# Editing a minibinder against the CTCK domain of chicken Cerberus

The target, the CTCK domain of Cerberus from Gallus gallus: CRTLPFSQSVAHESCEKVIVQNNLCFGKCSSFHVPGPDDRLYTFCSKCLPTKFSMKHLDLNCTSSVPVVKKVMIVEECNCETQKIE

The starting design, a 75-residue minibinder: QELDVPILSISENEDGSVEIAFLSEEEEATEEELERRAERVVEWVRENFPSLRGKDATVIAFHEGNTYRFDFYIH

Predicted complex (target, then binder):
């Protein structure tokens, strides 16, 4: 489970498109089963997910006189996060 | 290549299927529009991750605190 770079395009009507370098989380994580009370199985699935990110503000170049600012979440770290399923 | 959808993750399950998550912050998005974005994400994954071709994919859209799930096959 790791970050992979990709180019994200950010657009708004009547504004010039902006390309932002971002990351996505990529990989495989393990799952396991734990017996619980009354012979119920608890399943714990790990998913490769963002665990650290920041917000970037983009000023778009638009034909109108009103500035347009877009917020973009930049993924900085990825880890296997455990989720209980049933 | 460029993607106009803020993809968050491609997580491969133990059964060989994948889960793909993206974020949608647009207030006006309908479920139909979210599905169209999910379709574009799958197409981008097909082109940029050839090893994932032939796998089932569930796309999860995060929109306004809700989750939406769409099922695809990566050709």
């Amino acid at each position: 489970c790791r970050t992979l770079p990709f180019s994200q395009s950010v657009a708004h009507e009547s504004c010039e498109k902006v390309i932002v370098q971002n990351n996505l989380c990529f990989g495989k994580c393990s799952s396991f089963h734990v017996p619980g009370p009354d012979d119920r199985l608890y399943t714990f699935c790990s998913k490769c997910l963002p665990t650290k990110f920041s917000m970037k503000h983009l000023d778009l170049n638009c034909t109108s006189s009103v500035p347009v600012v877009k917020k973009v979440m930049i993924v900085e770290e990825c880890n296997c996060e455990t989720q209980k399923i049933e | 290549q460029e993607l106009d959808v803020p993809i968050l993750s491609i997580s491969e399950n133990e059964d060989g299927s994948v889960e793909i998550a993206f974020l949608s912050e647009e207030e006006e998005a309908t479920e139909e529009e979210l599905e169209r974005r999910a379709e574009r994400v799958v197409e981008w994954v097909r082109e940029n991750f050839p090893s994932l071709r032939g796998k089932d994919a569930t796309v999860i859209a995060f929109h306004e605190g809700n989750t939406y799930r769409f099922d695809f096959y990566i050709h």

The site lay mostly on the target's beta strands. The binder's first strand paired with target Cys25 and Gly27 through backbone hydrogen bonds, and its N-terminal loop ran along target Ser7 and Ser9. Nonpolar binder side chains covered a patch formed by target Leu4, Phe6, Leu24 and Phe26, while others met target Met73.

All structures and binding effects here are computed predictions, and experiments could show something different. Each round edited the parent, meaning the best binder design up to that point.

## Round 1: serine 11 to glutamine

Binder Ser11, in the first strand, rested on target Cys48 and hydrogen-bonded to its backbone. The edit made no real difference to predicted complex formation, and the parent stayed. Gln11 kept that bond and also reached the backbone of target Ser46, a gain perhaps offset by lost packing on target Phe6.

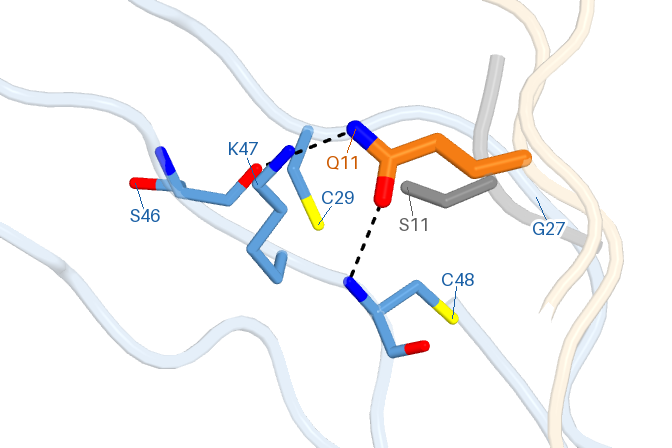
Serine 11 (gray) to glutamine (orange), with target Gly27, Ser46, Lys47 and Cys48 in blue. Dashes in these pictures mark polar contacts in a single prediction; the discussion ignores those that don't recur across predictions.

## Round 2: valine 5 to methionine

Binder Val5, in the N-terminal loop, only grazed target Phe6. The prediction was reduced binding. Met5 made little contact itself, while binder Leu3 and Ile7 came off target Phe6, suggesting that the longer side chain unsettled the loop.

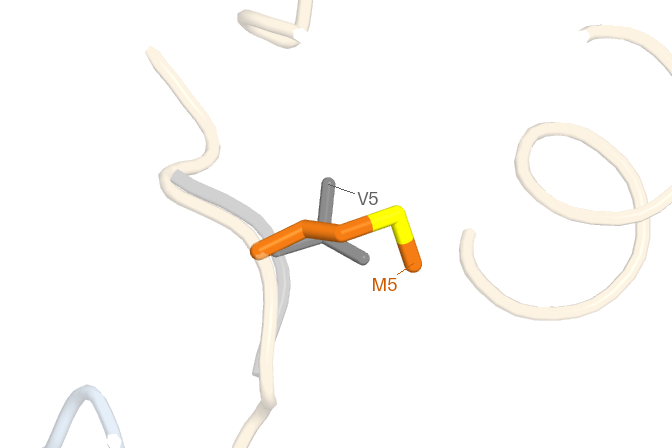
Valine 5 to methionine, with no target residue near enough to draw.

## Round 3: glutamate 2 to tryptophan, tryptophan 44 to phenylalanine

Binder Glu2 formed a salt bridge with target Lys17 and touched target Ile19. From the binder's helix, Trp44 covered target Phe6 and Leu24. The variant's predicted affinity fell sharply. Trp2 lay against target Ser9, and Phe44 made no lasting contact. The smaller ring probably fell short of the nonpolar patch, though neither edit was tested alone.

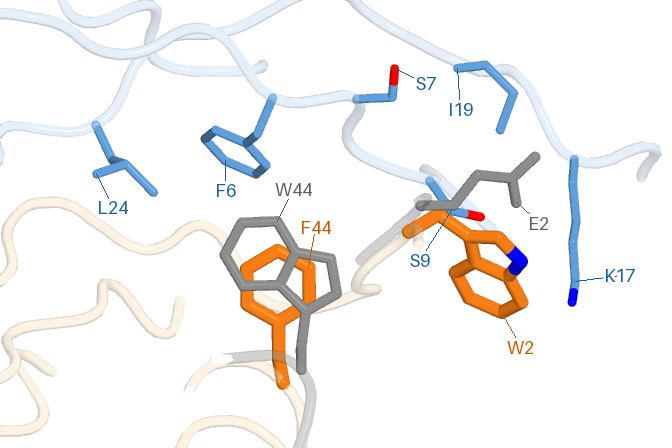
Glutamate 2 to tryptophan and tryptophan 44 to phenylalanine, with target Phe6, Ser9, Lys17 and Leu24.

## Round 4: glutamate 25 to leucine

Binder Glu25 sat in a loop, just brushing target Lys71. The computed effect on complex formation was a slight gain, and this variant became the parent. Leu25 brushed the same lysine just as lightly, so the contacts do not explain the improvement.

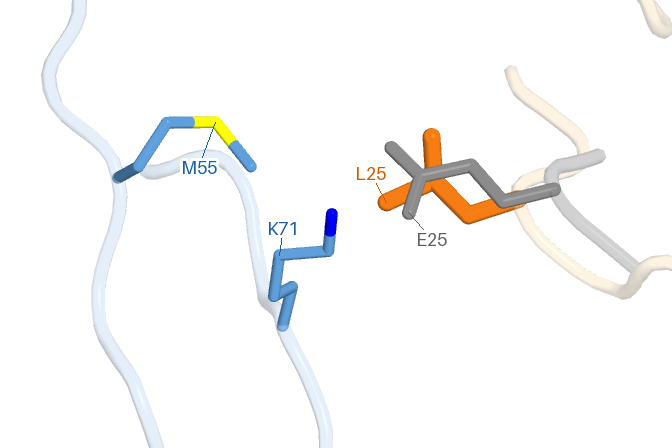
Glutamate 25 to leucine, near target Met55 and Lys71.

## Round 5: serine 9 to valine

Binder Ser9, in the first strand, lay against target Cys25. The predicted verdict was that binding probably weakened. Val9 touched target Leu49 instead, and farther along the strand, hydrogen bonds to target Gly27, Lys47 and Cys48 were lost or rearranged. The branched side chain may have shifted how the strand sat.

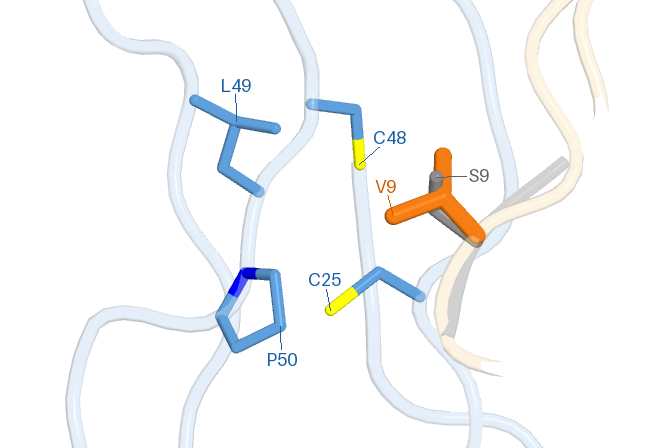
Serine 9 to valine, beside target Cys25, Cys48 and Leu49.

## Round 6: glutamate 2 to serine, serine 9 to valine, glutamate 12 to phenylalanine, leucine 23 to tryptophan

In the parent, Glu2 paired with target Lys17, Ser9 met target Cys25, and second-strand Leu23 met target Met73. Binder Glu12 touched target Lys28 and shared a backbone hydrogen bond with target Gly27. Modelled affinity decreased. The salt bridge disappeared, Phe12 lay over target Phe26 through Lys28 without the backbone bond, and Trp23 found no stable contact. Any of these changes could have contributed.

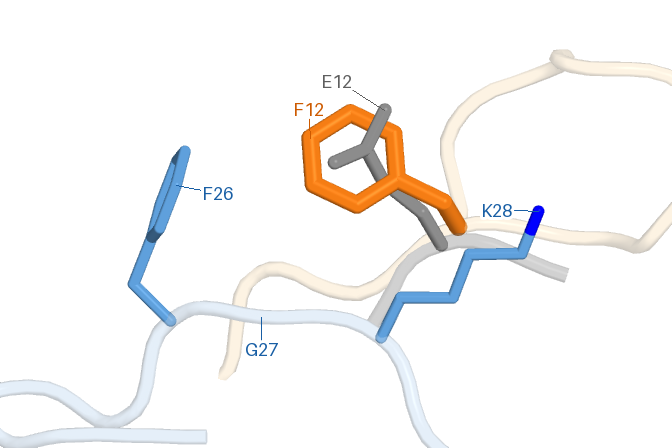
Glutamate 12 to phenylalanine, with target Phe26, Gly27 and Lys28.

## Round 7: serine 9 to leucine, leucine 52 to valine

Binder Ser9 contacted target Cys25, while loop residue Leu52 skimmed target Phe26. The predicted consequence for complex formation was a large loss. The binder could not be placed reliably, leaving no contacts to explain why.

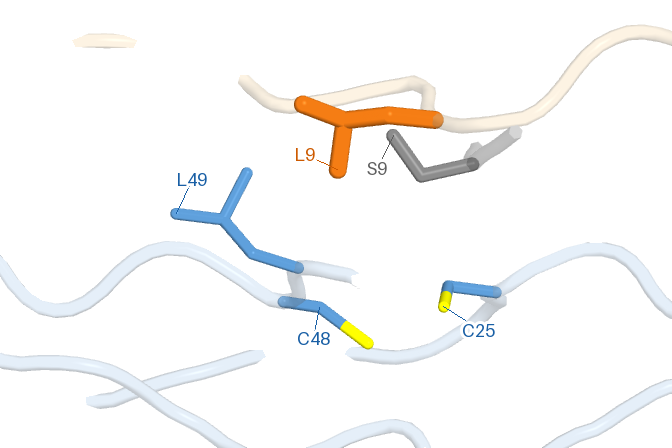
Serine 9 to leucine, with target Cys25, Cys48 and Leu49.

## Round 8: serine 9 to tryptophan, isoleucine 10 to valine

Binder Ser9 touched target Cys25. Its neighbor Ile10 covered target Leu24 and Phe26 and bonded to the backbone of target Cys25 and Gly27. The prediction was much weaker binding. Trp9 added contact with target Leu49 and Pro50, but Val10 lost target Leu24 and the Gly27 bond. Extra surface apparently could not make up for a loosened strand.

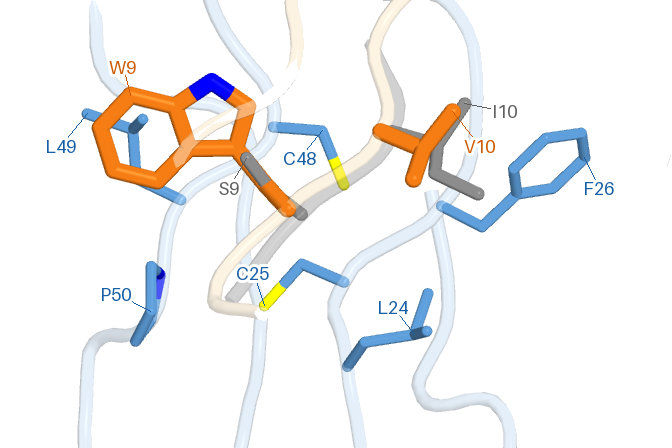
Serine 9 to tryptophan and isoleucine 10 to valine, with target Leu24, Cys25, Phe26 and Leu49.

## Round 9: glutamate 12 to tryptophan, phenylalanine 49 to isoleucine

Binder Glu12 engaged target Gly27 and Lys28, and loop residue Phe49 rested on target Leu4 and Phe26. The variant's expected affinity dropped. Ile49 kept the same partners, while Trp12, like Phe12 earlier, spread over target Phe26 through Lys28 and lost the backbone bond. Packing on target Phe6 and Met73 also thinned, so a bulky ring here may displace the strand.

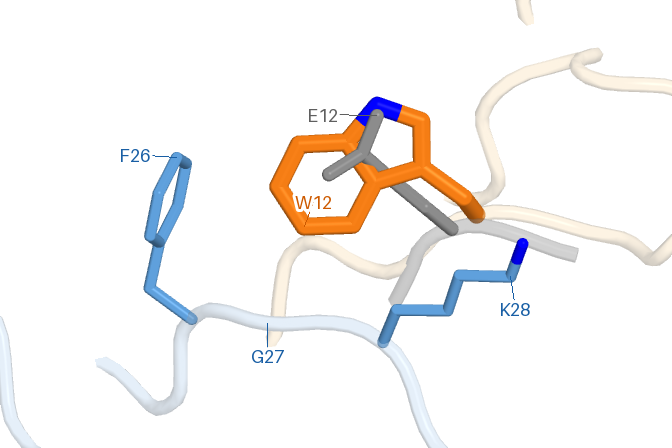
Glutamate 12 to tryptophan, with target Phe26, Gly27 and Lys28.

## Round 10: aspartate 4 to methionine, leucine 8 to tyrosine, serine 9 to leucine, phenylalanine 49 to serine

Binder Asp4 hardly reached target Ser9. Binder Leu8 and Ser9 lay along target Cys25, with Leu8 also on target Met73, and binder Phe49 covered target Leu4 and Phe26. Predicted complex formation suffered heavily. No dependable bound arrangement emerged. Losing nonpolar cover at position 49 is one plausible cause, and Leu9, shared with round 7, is another.

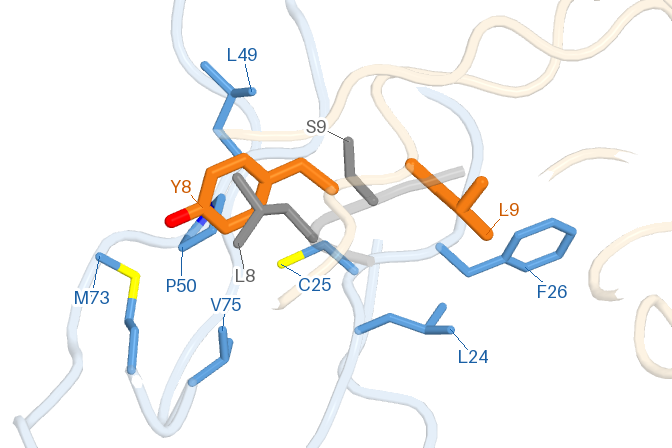
Leucine 8 to tyrosine and serine 9 to leucine, with target Cys25, Leu49, Pro50 and Met73.

## Round 11: glutamate 2 to histidine, leucine 8 to isoleucine, leucine 23 to tyrosine, tryptophan 44 to tyrosine

In the parent, Glu2 paired with target Lys17, Leu8 and Leu23 met target Met73, and Trp44 covered target Phe6 and Leu24. Binding was predicted to weaken. His2 touched target Ser7 and Ile19, Ile8 added target Pro50, and Tyr23 bonded to the backbone of target Met73. Tyr44, however, only grazed target Phe6, again suggesting that a smaller ring covers this patch poorly.

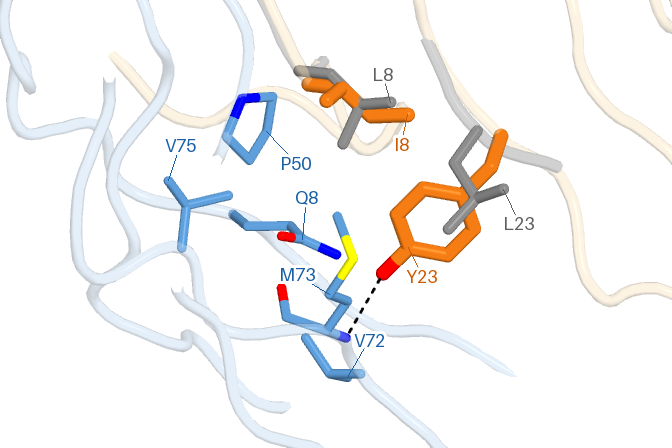
Leucine 8 to isoleucine and leucine 23 to tyrosine, with target Pro50, Val72 and Met73.

## Round 12: glutamate 2 to threonine

Binder Glu2 had its salt bridge to target Lys17 and its contact with target Ile19. Computed affinity was about maintained, and the parent stayed. Thr2 settled against target Ser7 and Ser9 instead. The salt bridge therefore looked dispensable, which points suspicion toward position 44 in rounds 3 and 11.

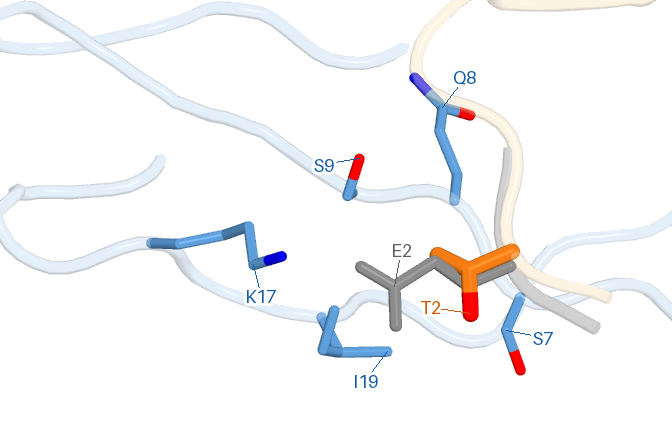
Glutamate 2 to threonine, with target Ser7, Ser9, Lys17 and Ile19.

## Round 13: isoleucine 10 to alanine, glutamate 12 to tryptophan

Binder Ile10 sat on target Leu24 and Phe26, and both it and Glu12 bonded to the backbone of target Gly27. The modelled result for complex formation was a large loss. The binder had no trustworthy placement. Alanine likely left the nonpolar patch underfilled, although Trp12 may share the blame.

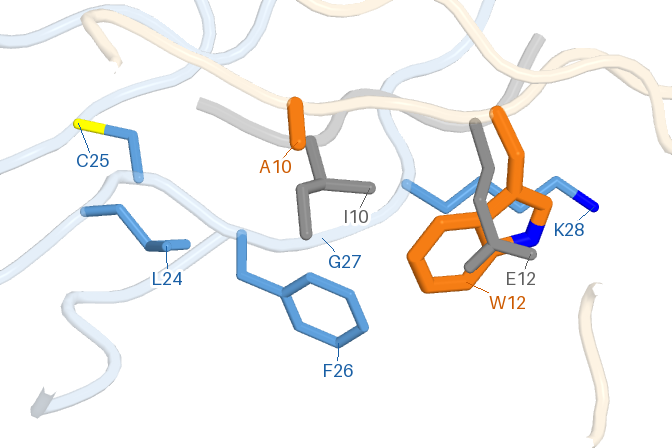
Isoleucine 10 to alanine and glutamate 12 to tryptophan, with target Leu24 through Lys28.

## Round 14: leucine 3 to histidine, serine 9 to isoleucine

Binder Leu3 touched target Phe6 and paired with the backbone of target Ser7 and Ser9, while the binder's own Ser9 met target Cys25. The prediction was greatly reduced binding. His3 moved to target Ala11, suggesting that the loop had slid, and Ile9 turned to target Leu49 and Pro50. Like valine, isoleucine branches next to the backbone, which may fit poorly here.

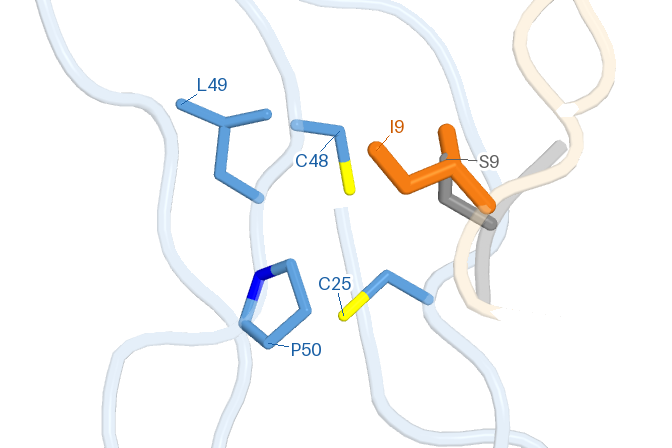
Serine 9 to isoleucine, with target Cys25, Leu49 and Pro50.

## Round 15: leucine 8 to tyrosine, serine 9 to methionine, glutamate 12 to glutamine, leucine 52 to serine

In the parent, Leu8 met target Cys25 and Met73, Ser9 met target Cys25, Glu12 met target Gly27 and Lys28, and Leu52 skimmed target Phe26. Predicted affinity held roughly steady, so the parent remained. Tyr8 added target Pro50 and Met9 reached target Leu49, while Gln12 and Ser52 made no persistent contact. New packing may have balanced the strand's lost hydrogen bonds, with flexible methionine perhaps easier to accommodate than branched or aromatic residues.

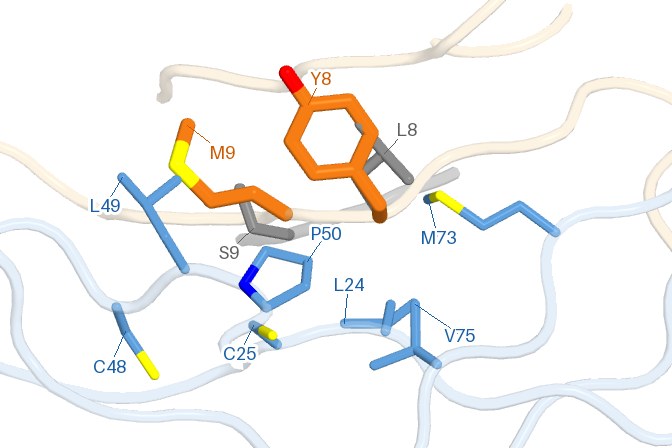
Leucine 8 to tyrosine and serine 9 to methionine, with target Cys25, Leu49, Pro50 and Met73.

## Round 16: leucine 3 to glutamine, proline 6 to valine, isoleucine 7 to leucine, isoleucine 10 to tryptophan

Binder Leu3, Ile7 and Ile10 together covered target Phe6, Leu24 and Phe26, and binder Pro6 brushed target Gln8. Computed complex formation took a large loss. No reliable complex was found. Tryptophan may be too bulky for position 10, but this round could not separate the edits.

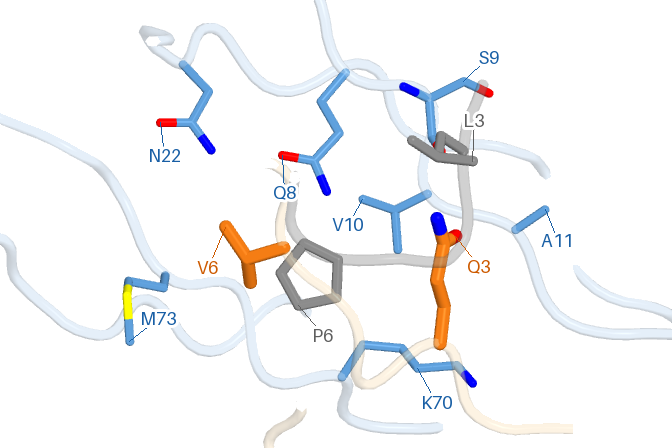
Leucine 3 to glutamine and proline 6 to valine, with the old binder laid onto the new pose near target Gln8, Ser9 and Met73.

## Round 17: leucine 3 to histidine, serine 11 to histidine

Binder Leu3 lay along target Phe6, Ser7 and Ser9, and binder Ser11 bonded to target Cys48. The predicted verdict was slightly weaker binding. His3 kept the loop's contacts, and His11 added target Gly27 through Cys29 and Lys47, but packing lost elsewhere on target Phe6 and Met73 may have outweighed that. The mild result suggests that Ile9 drove much of round 14's loss.

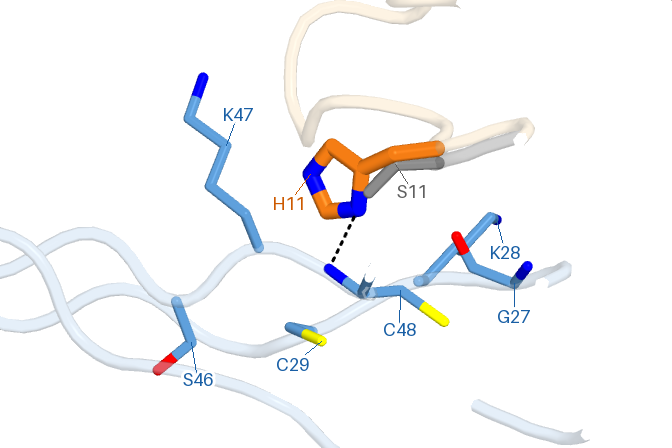
Serine 11 to histidine, with target Gly27, Lys28, Cys29, Lys47 and Cys48.

## Round 18: isoleucine 7 to leucine, alanine 21 to arginine

Binder Ile7, just before the first strand, rested on target Phe6 and Leu24. Ala21, in the binder's second strand, had no regular partner. The variant's predicted affinity increased, and it became the parent. Leu7 kept the same contacts, and Arg21 reached target Leu49. Arginine's long aliphatic stem may have supplied useful packing, or leucine may have fitted the patch better.

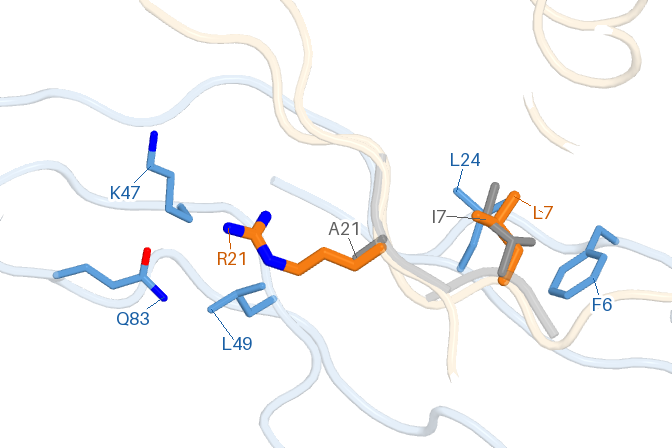
Isoleucine 7 to leucine and alanine 21 to arginine, with target Phe6, Leu24, Lys47 and Leu49.

## Round 19: proline 6 to asparagine, serine 11 to asparagine, glutamate 12 to valine, glutamate 47 to arginine

In the parent, Pro6 grazed target Gln8, Ser11 bonded to target Cys48, Glu12 engaged target Gly27 and Lys28, and helix residue Glu47 had no stable target contact. The predicted consequence for complex formation was a gain, and all four edits were kept.

Asn6 nestled against target Gln8 and Met73 and hydrogen-bonded to the Met73 backbone. Asn11 and Val12 preserved their predecessors' contacts, and Arg47 stayed out of the interface. Asn6, whose amide offers hydrogen bonding that proline's ring cannot, is a plausible contributor, as is valine's preference for strands, but neither was isolated.

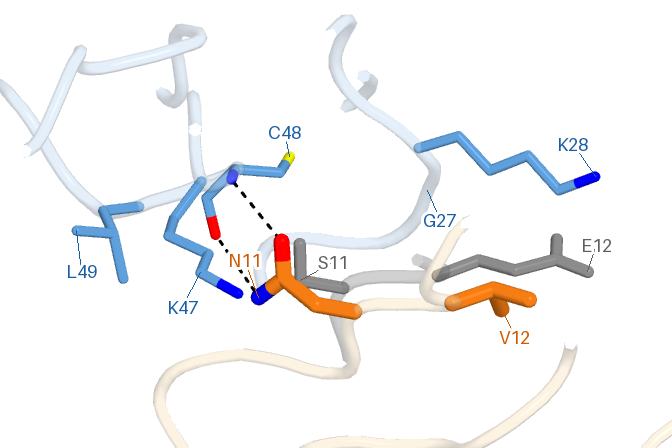
Serine 11 to asparagine and glutamate 12 to valine, with target Gly27, Lys28, Lys47 and Cys48.

## The final design

The round 19 variant was the best overall, with far better predicted binding than the start. It carried Leu25 from round 4, Leu7 and Arg21 from round 18, and Asn6, Asn11, Val12 and Arg47 from round 19. By then, Leu25 lay against target Met55, Lys71 and Val72.

The final sequence: QELDVNLLSINVNEDGSVEIRFLSLEEEATEEELERRAERVVEWVRRNFPSLRGKDATVIAFHEGNTYRFDFYIH

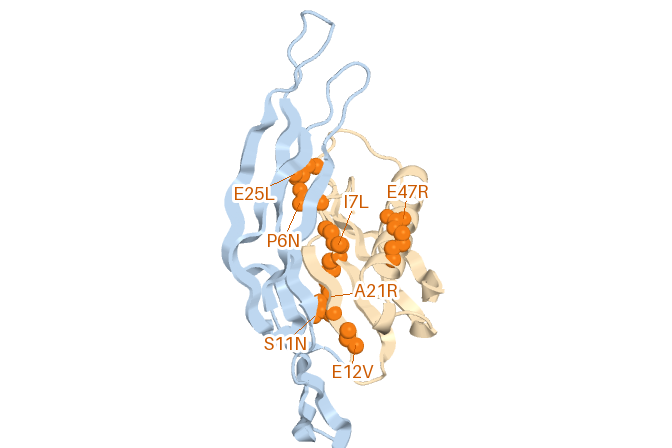
The final complex, with the target pale blue, the binder pale orange and side chains that differ from the start as orange spheres.

## What this target wants from a binder

The predictions favor a strand whose backbone pairs with target Cys25 and Gly27 through binder positions 8, 10 and 12. Beside it, they favor nonpolar cover for target Leu4, Phe6, Leu24 and Phe26, supplied by binder Leu3, Leu7, Ile10, Trp44 and Phe49. Every variant that replaced Ile10, Trp44 or Phe49 was predicted to bind worse, though always alongside other edits.

Along the binder's strand, the predictions favor small serine at 9, a polar side chain at 11 that can bond to the backbone of target Cys48, and a nonaromatic residue such as valine at 12. At the edges, the favored design surrounded target Met73 with Asn6, Leu8 and Leu23, reached target Leu49 with Arg21, and had leucine at 25. The salt bridge from binder position 2 appeared optional.

The predictions argue against smaller rings at 44, shrinking or enlarging Ile10, aromatics at 12, methionine at 5, and branched or aromatic residues at 9. Added side-chain contacts generally did not help when they cost the existing strand pairing or nonpolar packing.